Designing a nanobody against a VRR-NUC domain protein

The target is a VRR-NUC domain-containing protein from Candidatus Marsarchaeota, and the sequence used here may be just one domain of it.

Target sequence: MSNYTKGRAREYRVKKKLEEEGALWVVRSYGSHGLFDLTAVFPDGTRLIQVKKDYMSPKERRKLEAFARRLRAKNISVEVWFTSPRLRVERFRGSP

The binder is a nanobody (VHH) of 112 residues, with three variable loops, CDR1 to CDR3, set on a framework.

Starting design: EVQLVESGGGLVQAGGSLRLSCVASGITISSHTLAWYRQPPGNERDWVATIGGSSTTYADSVKGRFTVSRDNAKNTLYLQMNSLEPEDTATYYCWDIKYIIWGQGTLVTVSS

Predicted complex (target, then binder):
Amino acid sequence: MSNYTKGRAREYRVKKKLEEEGALWVVRSYGSHGLFDLTAVFPDGTRLIQVKKDYMSPKERRKLEAFARRLRAKNISVEVWFTSPRLRVERFRGSP
Amino acid sequence: EVQLVESGGGLVQAGGSLRLSCVASGITISSHTLAWYRQPPGNERDWVATIGGSSTTYADSVKGRFTVSRDNAKNTLYLQMNSLEPEDTATYYCWDIKYIIWGQGTLVTVSS
């Protein structure tokens, strides 16, 4: 399986999990300069999501942190989902 | 180029109504998930409502008072705000969830 195809599979896995958690819509994002992979709309808010296997570089992390501080919104969260070894989520400052 | 332009804000007395507009260019809004959010003076931005496909969702604080709609022929998203309260005072922003872009905002001031 190519790296591109593996990346799409990880996004699909995260999408399915978000739907199981109650997302009304999960769409692929074309966010500012490709910052997010998915946007998930819930009855009580919106999550902006970057999907990673198991690692995020310090540079990428700083970009997400800066975006979250600039956004500063209730009920809109900036999240990174890691898929390996198991699904886990990190939320960034400036999002609930 | 994708642009969203909000308008329709102004000063209104408590109990009054306003309709905000968000005119989109560079996208066809009928195929996008769109949202309204607001920023009260000196506070964080707060989600108001989202419309995508046939589904619309609202924050609890506005449910029953605000209605999101769109006019596909005019490529325009609307926010109808009824029974306005001083706590609704904010700059209102239109947001395209898919492209993660927003407009410059339109100010709504609700006086008691």

Numbering runs sequentially along each chain and follows no antibody scheme. The site takes in target strand residues such as Leu24, Trp25, Val27, Thr39, Val41, Thr46, Leu48 and Ile76, and helix residues Phe67 and Leu71. Its loops include Ser29 to Ser32, Phe36, Pro43, Asp44 and Arg72 to Asn75.

All structures and binding changes below are computational predictions, not observations. Each variant is made from the best design so far, called the reference, and compared with it. Mutations are always in the binder. The first reference is the starting design, which cannot be placed on the target with confidence.

Variant 1. The mutation p.Gly53Arg puts a long, positive side chain in CDR2, where the glycine has no assignable contacts. Predicted binding is unchanged, and the reference stays. Arg53 only grazes target Trp25, probably too lightly to anchor the binder.

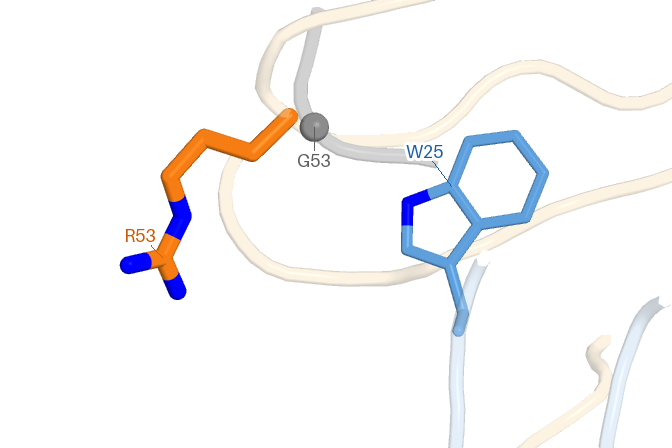
Close-up of p.Gly53Arg with target Trp25, showing the old residue in gray, the new side chain in orange and the target in blue. These views use one predicted model apiece and draw its polar contacts as dashes; a bond that most other predictions lack is treated as absent in the text.

Variant 2. In CDR3, p.Ile97Val shortens a branched hydrophobic residue whose partners are unknown in the starting design. The mutation is computed to be neutral and is not kept. Val97 lies against target Thr39 and Val41, and its backbone hydrogen-bonds to Thr39. These contacts do not explain the lack of an effect, though the two side chains are chemically very alike.

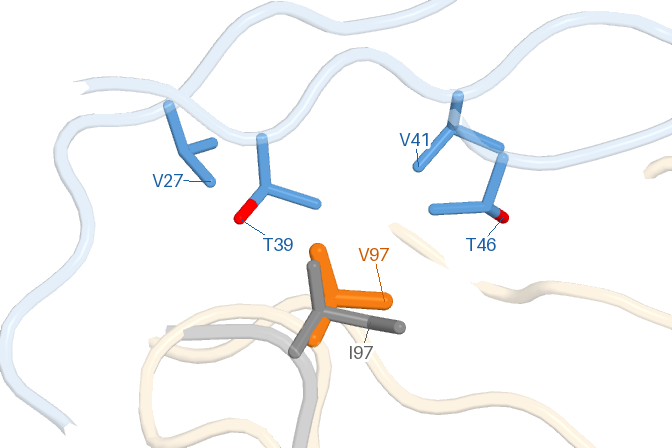
Close-up of p.Ile97Val with target Val27, Thr39, Val41 and Thr46.

Variant 3. The mutation p.Thr33Lys replaces a small polar CDR1 residue, also without defined contacts, with a flexible cation. The result is a predicted loss, and the threonine stays. The binder still has no dependable placement, so no particular contact can be blamed.

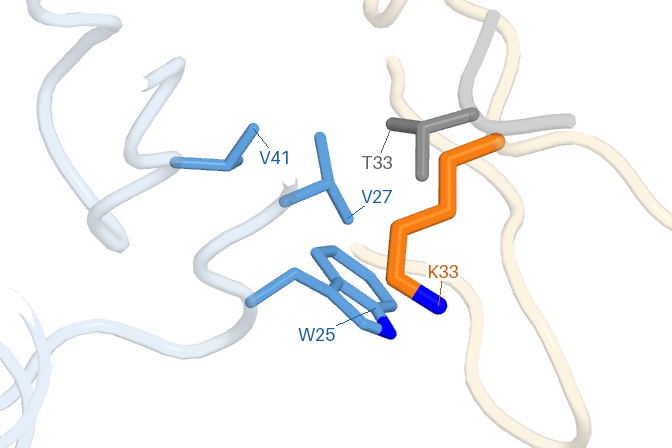
Close-up of p.Thr33Lys with target Trp25, Val27 and Val41.

Variant 4. With p.Lys98Arg, CDR3 keeps its positive charge but trades an amine for a broader guanidinium group. The lysine's partners are undefined at this stage. Predicted binding does not move, and neither does the reference. The docking remains uncertain, which leaves little to interpret.

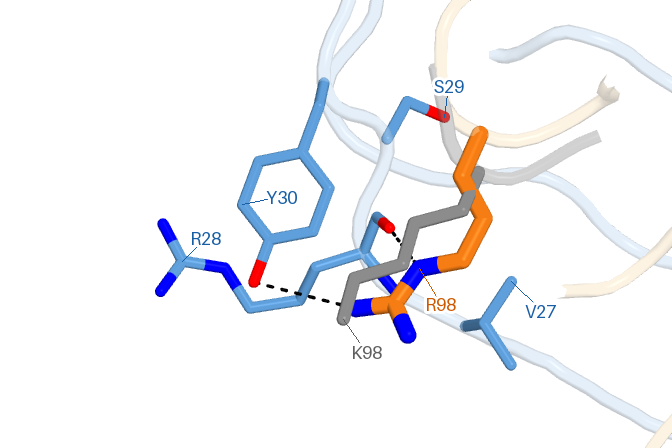
Close-up of p.Lys98Arg with target Val27, Arg28, Ser29 and Tyr30.

Variant 5. Next door, p.Tyr99Gly removes an entire aromatic side chain that has no established contacts. This is computed to make no real difference and is set aside. The complex is again unresolved, so the extra backbone freedom of glycine brings no evident benefit.

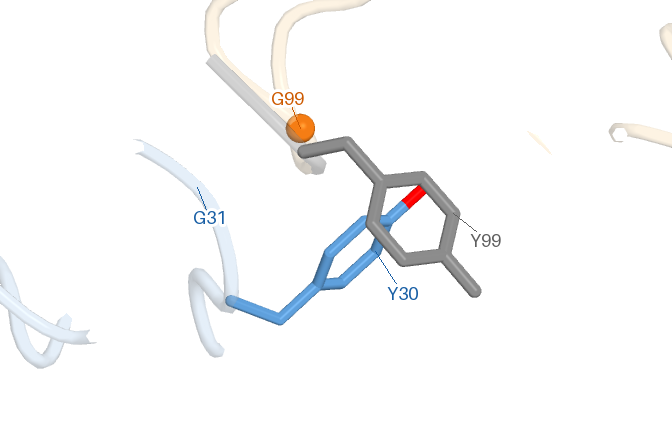
Close-up of p.Tyr99Gly with target Tyr30 and Gly31.

Variant 6. The mutation p.Thr33Trp puts a large aromatic ring in CDR1, in place of the threonine with no known partners. Predicted binding is improved, and this variant becomes the reference. Trp33 rests against target Leu24, Trp25 and Val41. A broad, rigid indole can plausibly cover this nonpolar patch, whereas threonine is too short and lysine brings an unsuitable charge.

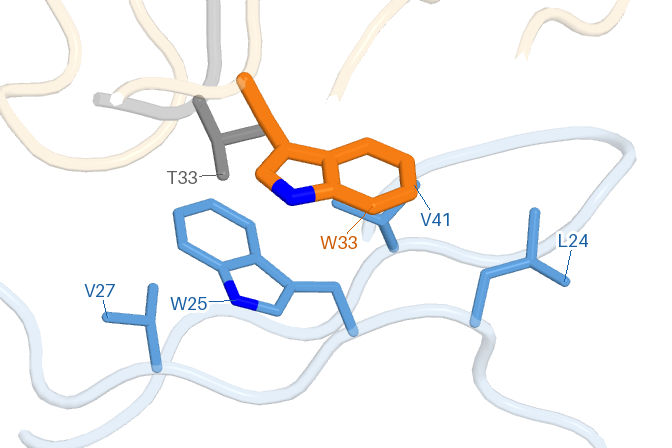
Close-up of p.Thr33Trp with target Leu24, Trp25, Val27 and Val41.

Variant 7. Two mutations come together, p.Ser55Arg in CDR2 and p.Ile97Leu in CDR3. In the reference, Ser55 brushes target Leu24, and Ile97 sits against target Thr39 and Val41. The pair leaves predicted binding unchanged and is dropped. Arg55 hydrogen-bonds to the backbone of target Leu24 and leans on Trp25, while Leu97 gives up the isoleucine's packing and makes a backbone hydrogen bond to target Thr39. Binder Trp33 and Trp47 also exchange some partners, so the contacts made and broken may cancel.

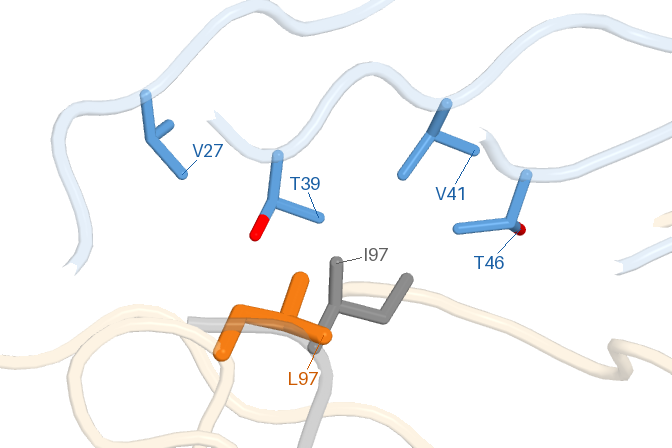
Close-up of p.Ile97Leu with target Val27, Thr39, Val41 and Thr46.

Variant 8. The mutation p.Tyr99Asn swaps a ring that now lies against target Tyr30 for a small amide. Neither a gain nor a loss is predicted, and the reference stands. Asn99 only skims target Tyr30, Gly31 and Ser32. Elsewhere, binder Tyr37 hydrogen-bonds to the backbone of target Asn75, and binder Lys98 reaches target Trp25. Either the ring contributes little or these additions make up for it.

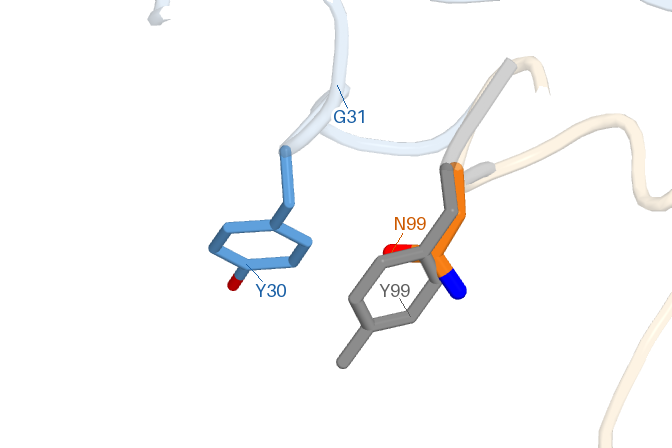
Close-up of p.Tyr99Asn with target Tyr30 and Gly31.

Variant 9. With p.Tyr99Ser, the same tyrosine beside target Tyr30 becomes a still smaller polar residue. The computed effect is again neutral, and the mutation is not retained. Ser99 makes only glancing contact with target Tyr30, Gly31 and Ser32. With no compensation apparent this time, the tyrosine ring seems dispensable.

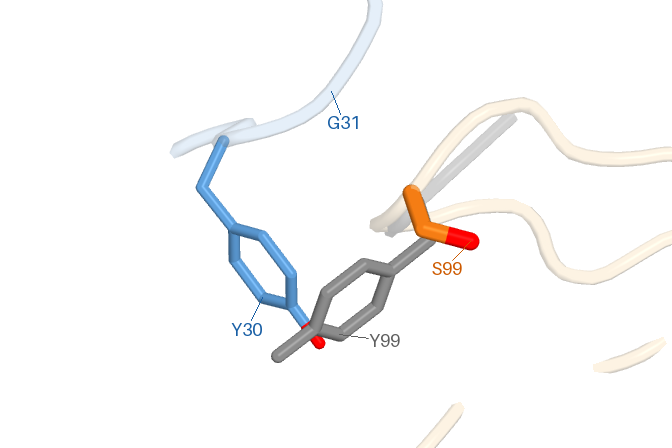
Close-up of p.Tyr99Ser with target Tyr30 and Gly31.

Variant 10. The mutation p.Tyr99Lys sets a positive side chain where the ring meets target Tyr30. It is computed to be unfavorable and is discarded. Lys99 still lies against Tyr30, but binder Trp47, in the framework, loses its contact with target Asp44 and its backbone hydrogen bond to target Asn75. Since small neutral residues are tolerated at position 99, the added charge may be the difficulty, perhaps because the target is itself rich in lysine and arginine.

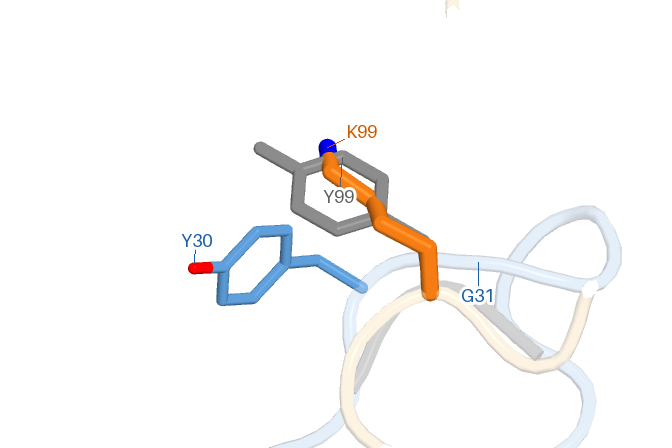
Close-up of p.Tyr99Lys with target Tyr30 and Gly31.

Variant 11. Here p.His32Thr in CDR1 is combined with p.Tyr99Asn. His32 has no consistent target partner, and Tyr99 lies against target Tyr30. There is a large predicted gain, and both mutations enter the reference. Thr32 lightly touches target Trp25, and Asn99 grazes target Gly31 and Ser32. Further away, binder Thr57 settles against target Pro43 and hydrogen-bonds to its backbone, and binder Lys98 meets target Trp25. Binder Trp47 loses its bond to target Asn75, and binder Ile97 its packing with target Thr39. Because p.Tyr99Asn alone is neutral, the gain appears to need Thr32, by itself or together with Asn99. Its faint contact explains little, so it may act by reseating the loop that carries Trp33.

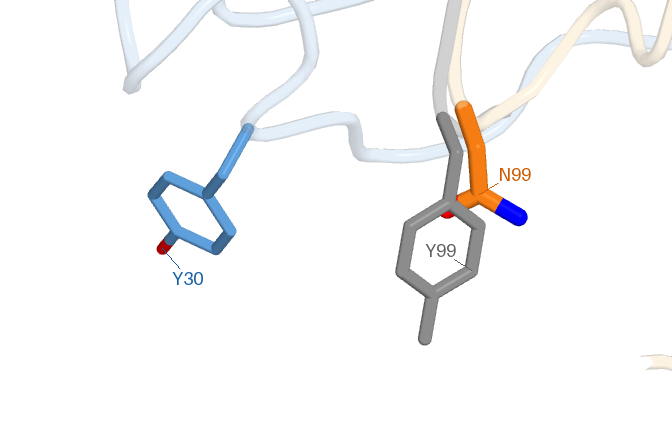
Close-up of p.Tyr99Asn with target Tyr30.

Variant 12. The mutations p.Ile97Phe and p.Ile100Leu both alter CDR3. Ile97 contacts target Val41, and Ile100 rests on target Gly31, Phe36 and Leu48. Predicted binding is sharply reduced, so both isoleucines stay. Phe97 spreads over target Thr39, Val41 and Thr46, with a backbone hydrogen bond to Thr39, and Leu100 keeps the old partners. Binder Trp95 loses target Thr46, and the backbone bond of binder Lys98 moves from target Ser29 to Tyr30. Crowding by the phenyl ring is possible, but the contacts do not explain so large a loss, and neither mutation can be singled out.

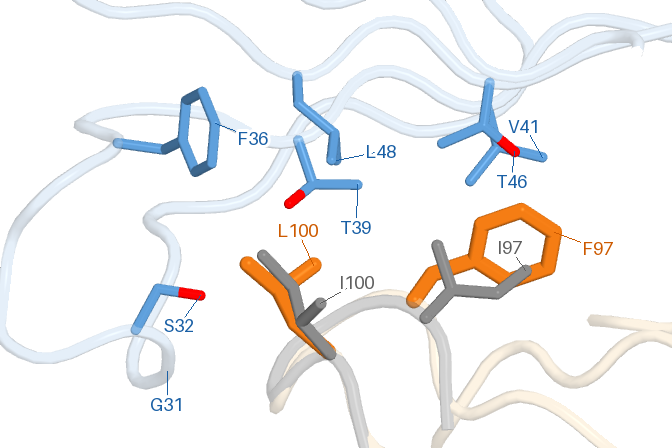
Close-up of p.Ile97Phe and p.Ile100Leu with target Gly31, Ser32, Phe36, Thr39, Val41, Thr46 and Leu48.

Variant 13. In CDR1, p.Thr32Asn accompanies p.Trp33Thr. Thr32 brushes target Trp25, while Trp33 covers target Leu24, Trp25 and Val41. The pair is computed to be strongly unfavorable and is rejected. Asn32 finds no lasting partner, Thr33 just reaches target Val27, and the binder shifts on the target. Despite some new framework contacts, binder Arg45 loses its backbone pairing with target Arg72, and binder Asp46 its salt bridge to target Lys74. Removing the indole is a likely contributor, given variant 6, although position 32 may share the responsibility.

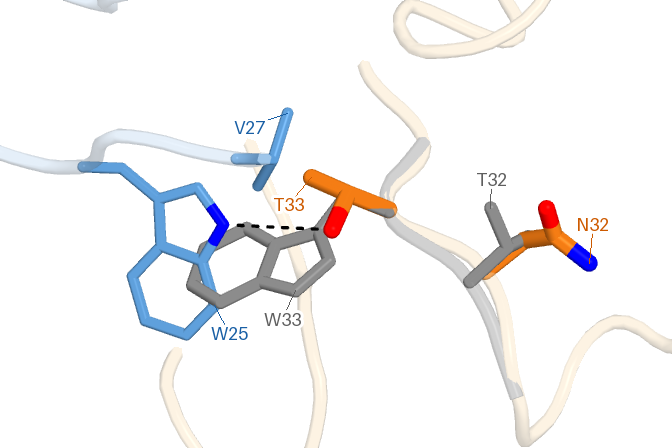
Close-up of p.Thr32Asn and p.Trp33Thr with target Trp25 and Val27, the old binder laid onto the new pose.

Variant 14. The mutation p.Ile97Asn turns the hydrophobic residue beside target Val41 into a polar one of similar size. It yields a predicted gain and is carried into the reference. Asn97 keeps the Val41 contact, hydrogen-bonds to target Thr46 and bonds through its backbone to target Thr39. Binder Trp47 regains its bond to target Asn75, and binder Trp102 meets target Ala73. Binder Trp95 and Lys98 rearrange as in variant 12, so those shifts do not by themselves decide the outcome. Valine, leucine and phenylalanine also make the backbone bond to Thr39, which leaves the amide's pairing with Thr46 as the likelier advantage.

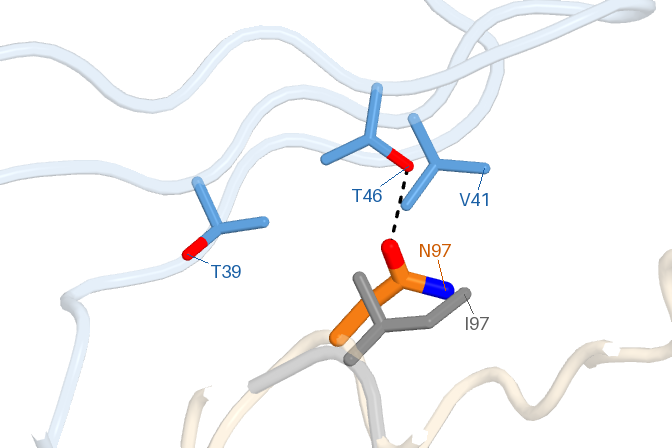
Close-up of p.Ile97Asn with target Thr39, Val41 and Thr46.

Variant 15. With p.Trp95Met, a flexible chain replaces the CDR3 indole that lies against target Leu48 and Ile76. A large loss is predicted, and the tryptophan is retained. Met95 makes only faint contact with target Thr46 and Ile76. Binder Asn97 and Lys98 lose their backbone bonds to target Thr39 and Tyr30, and binder Ile100 leaves target Phe36. Being hydrophobic is apparently not enough here: the rigid ring seems both to fill the space and to brace the rest of the loop.

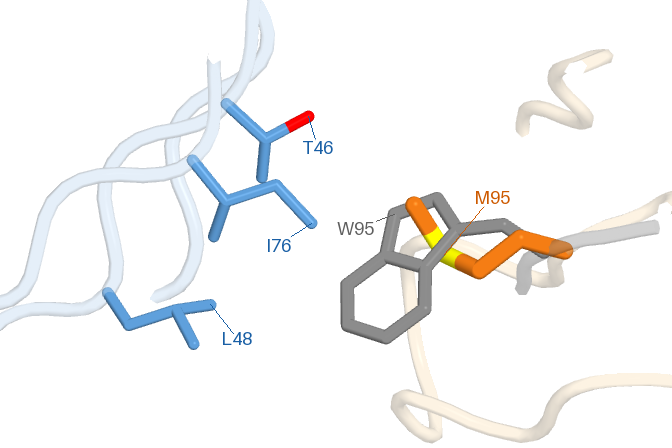
Close-up of p.Trp95Met with target Thr46, Leu48 and Ile76.

Variant 16. The mutations p.Ser31Gly in CDR1 and p.Ser55Arg in CDR2 replace serines that lightly touch target Trp25 and Leu24, respectively. Predicted binding stays level, and neither is adopted. Gly31 still grazes Trp25, while Arg55 makes fuller contact with Leu24. Both positions probably lie at the rim of the interface, where a little extra contact counts for little.

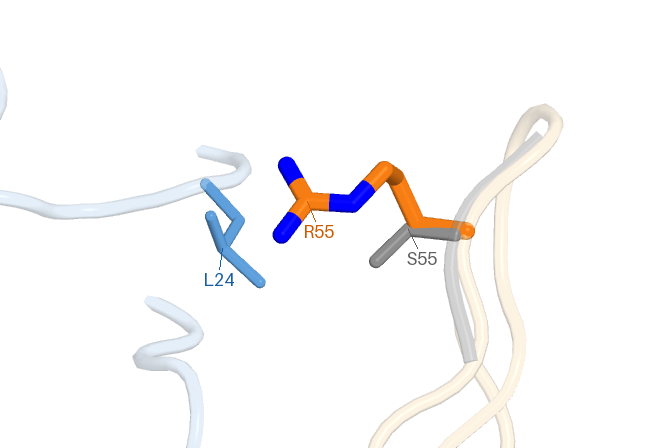
Close-up of p.Ser55Arg with target Leu24.

Variant 17. The mutation p.Trp33Lys exchanges the ring on target Leu24, Trp25 and Val41 for a charged chain. Predicted binding falls steeply, and the reference is kept. The binder can no longer be placed reliably. In line with variants 3 and 6, this nonpolar patch appears to need a broad hydrophobic face, which lysine cannot supply.

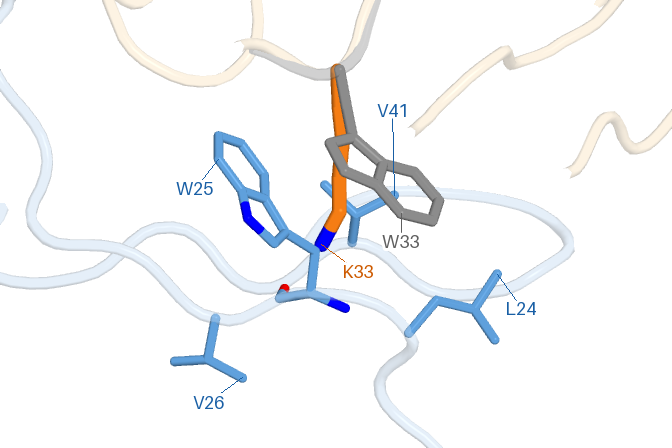
Close-up of p.Trp33Lys with target Leu24, Trp25, Val26 and Val41, the variant laid onto the earlier design's pose.

Variant 18. In CDR3, p.Asn97Lys is paired with p.Ile100Val. Asn97 touches target Val41 and hydrogen-bonds to Thr39 and Thr46, while Ile100 rests on target Phe36 and Leu48. The combination is computed to be highly unfavorable and is not kept. No trustworthy placement remains. Lysine may be too long and too charged for the asparagine's niche, and valine may underfill its own, but the two effects cannot be separated.

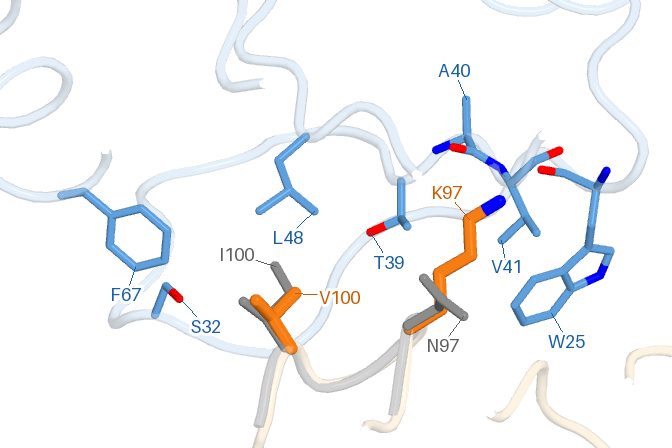
Close-up of p.Asn97Lys and p.Ile100Val with target Trp25, Ser32, Thr39, Ala40, Val41, Leu48 and Phe67, the variant laid onto the earlier design's pose.

The best design overall is variant 14, carrying p.His32Thr, p.Thr33Trp, p.Ile97Asn and p.Tyr99Asn. Its predicted binding is far better than that of the start, and its interface is modelled with confidence.

Final design: EVQLVESGGGLVQAGGSLRLSCVASGITISSTWLAWYRQPPGNERDWVATIGGSSTTYADSVKGRFTVSRDNAKNTLYLQMNSLEPEDTATYYCWDNKNIIWGQGTLVTVSS

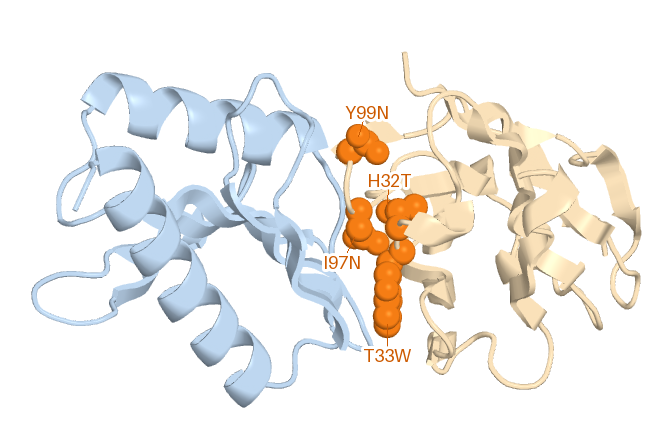
The whole final complex, with the target in pale blue, the binder in pale orange and the side chains that differ from the start as orange spheres.

For this target, the predictions favor large aromatic residues on the nonpolar strand surfaces: binder Trp33 on target Leu24, Trp25 and Val41, and binder Trp95 on target Leu48 and Ile76. At binder position 97 they favor a compact amide that can hydrogen-bond to target Thr46. Threonine at 32 is favored alongside asparagine at 99, although neither makes much direct contact. Binder Ile100 covers target Phe36 and Leu48, and binder Lys98 lies along target Trp25, Val27 and Tyr30, though neither is varied alone in this settled interface.

Other modelled contacts come from positions that are never mutated, so their preferences are untested. Binder residues Glu44 to Trp47 run along the target loop from Arg72 to Asn75, with backbone pairing from Arg45 and a salt bridge from Asp46 to target Lys74. Binder Trp47 and Thr57 meet target Pro43, binder Tyr37 touches target Ile76, and binder Trp102 rests on target Leu71, Ala73 and Ile76.

The predictions argue against giving up either tryptophan at 33 or 95, and against lysine at 33 or 99. They also disfavor phenylalanine or lysine at 97, each tried only together with a change to Ile100. Arginine at 53 or 55 brings no predicted benefit in the variants tried.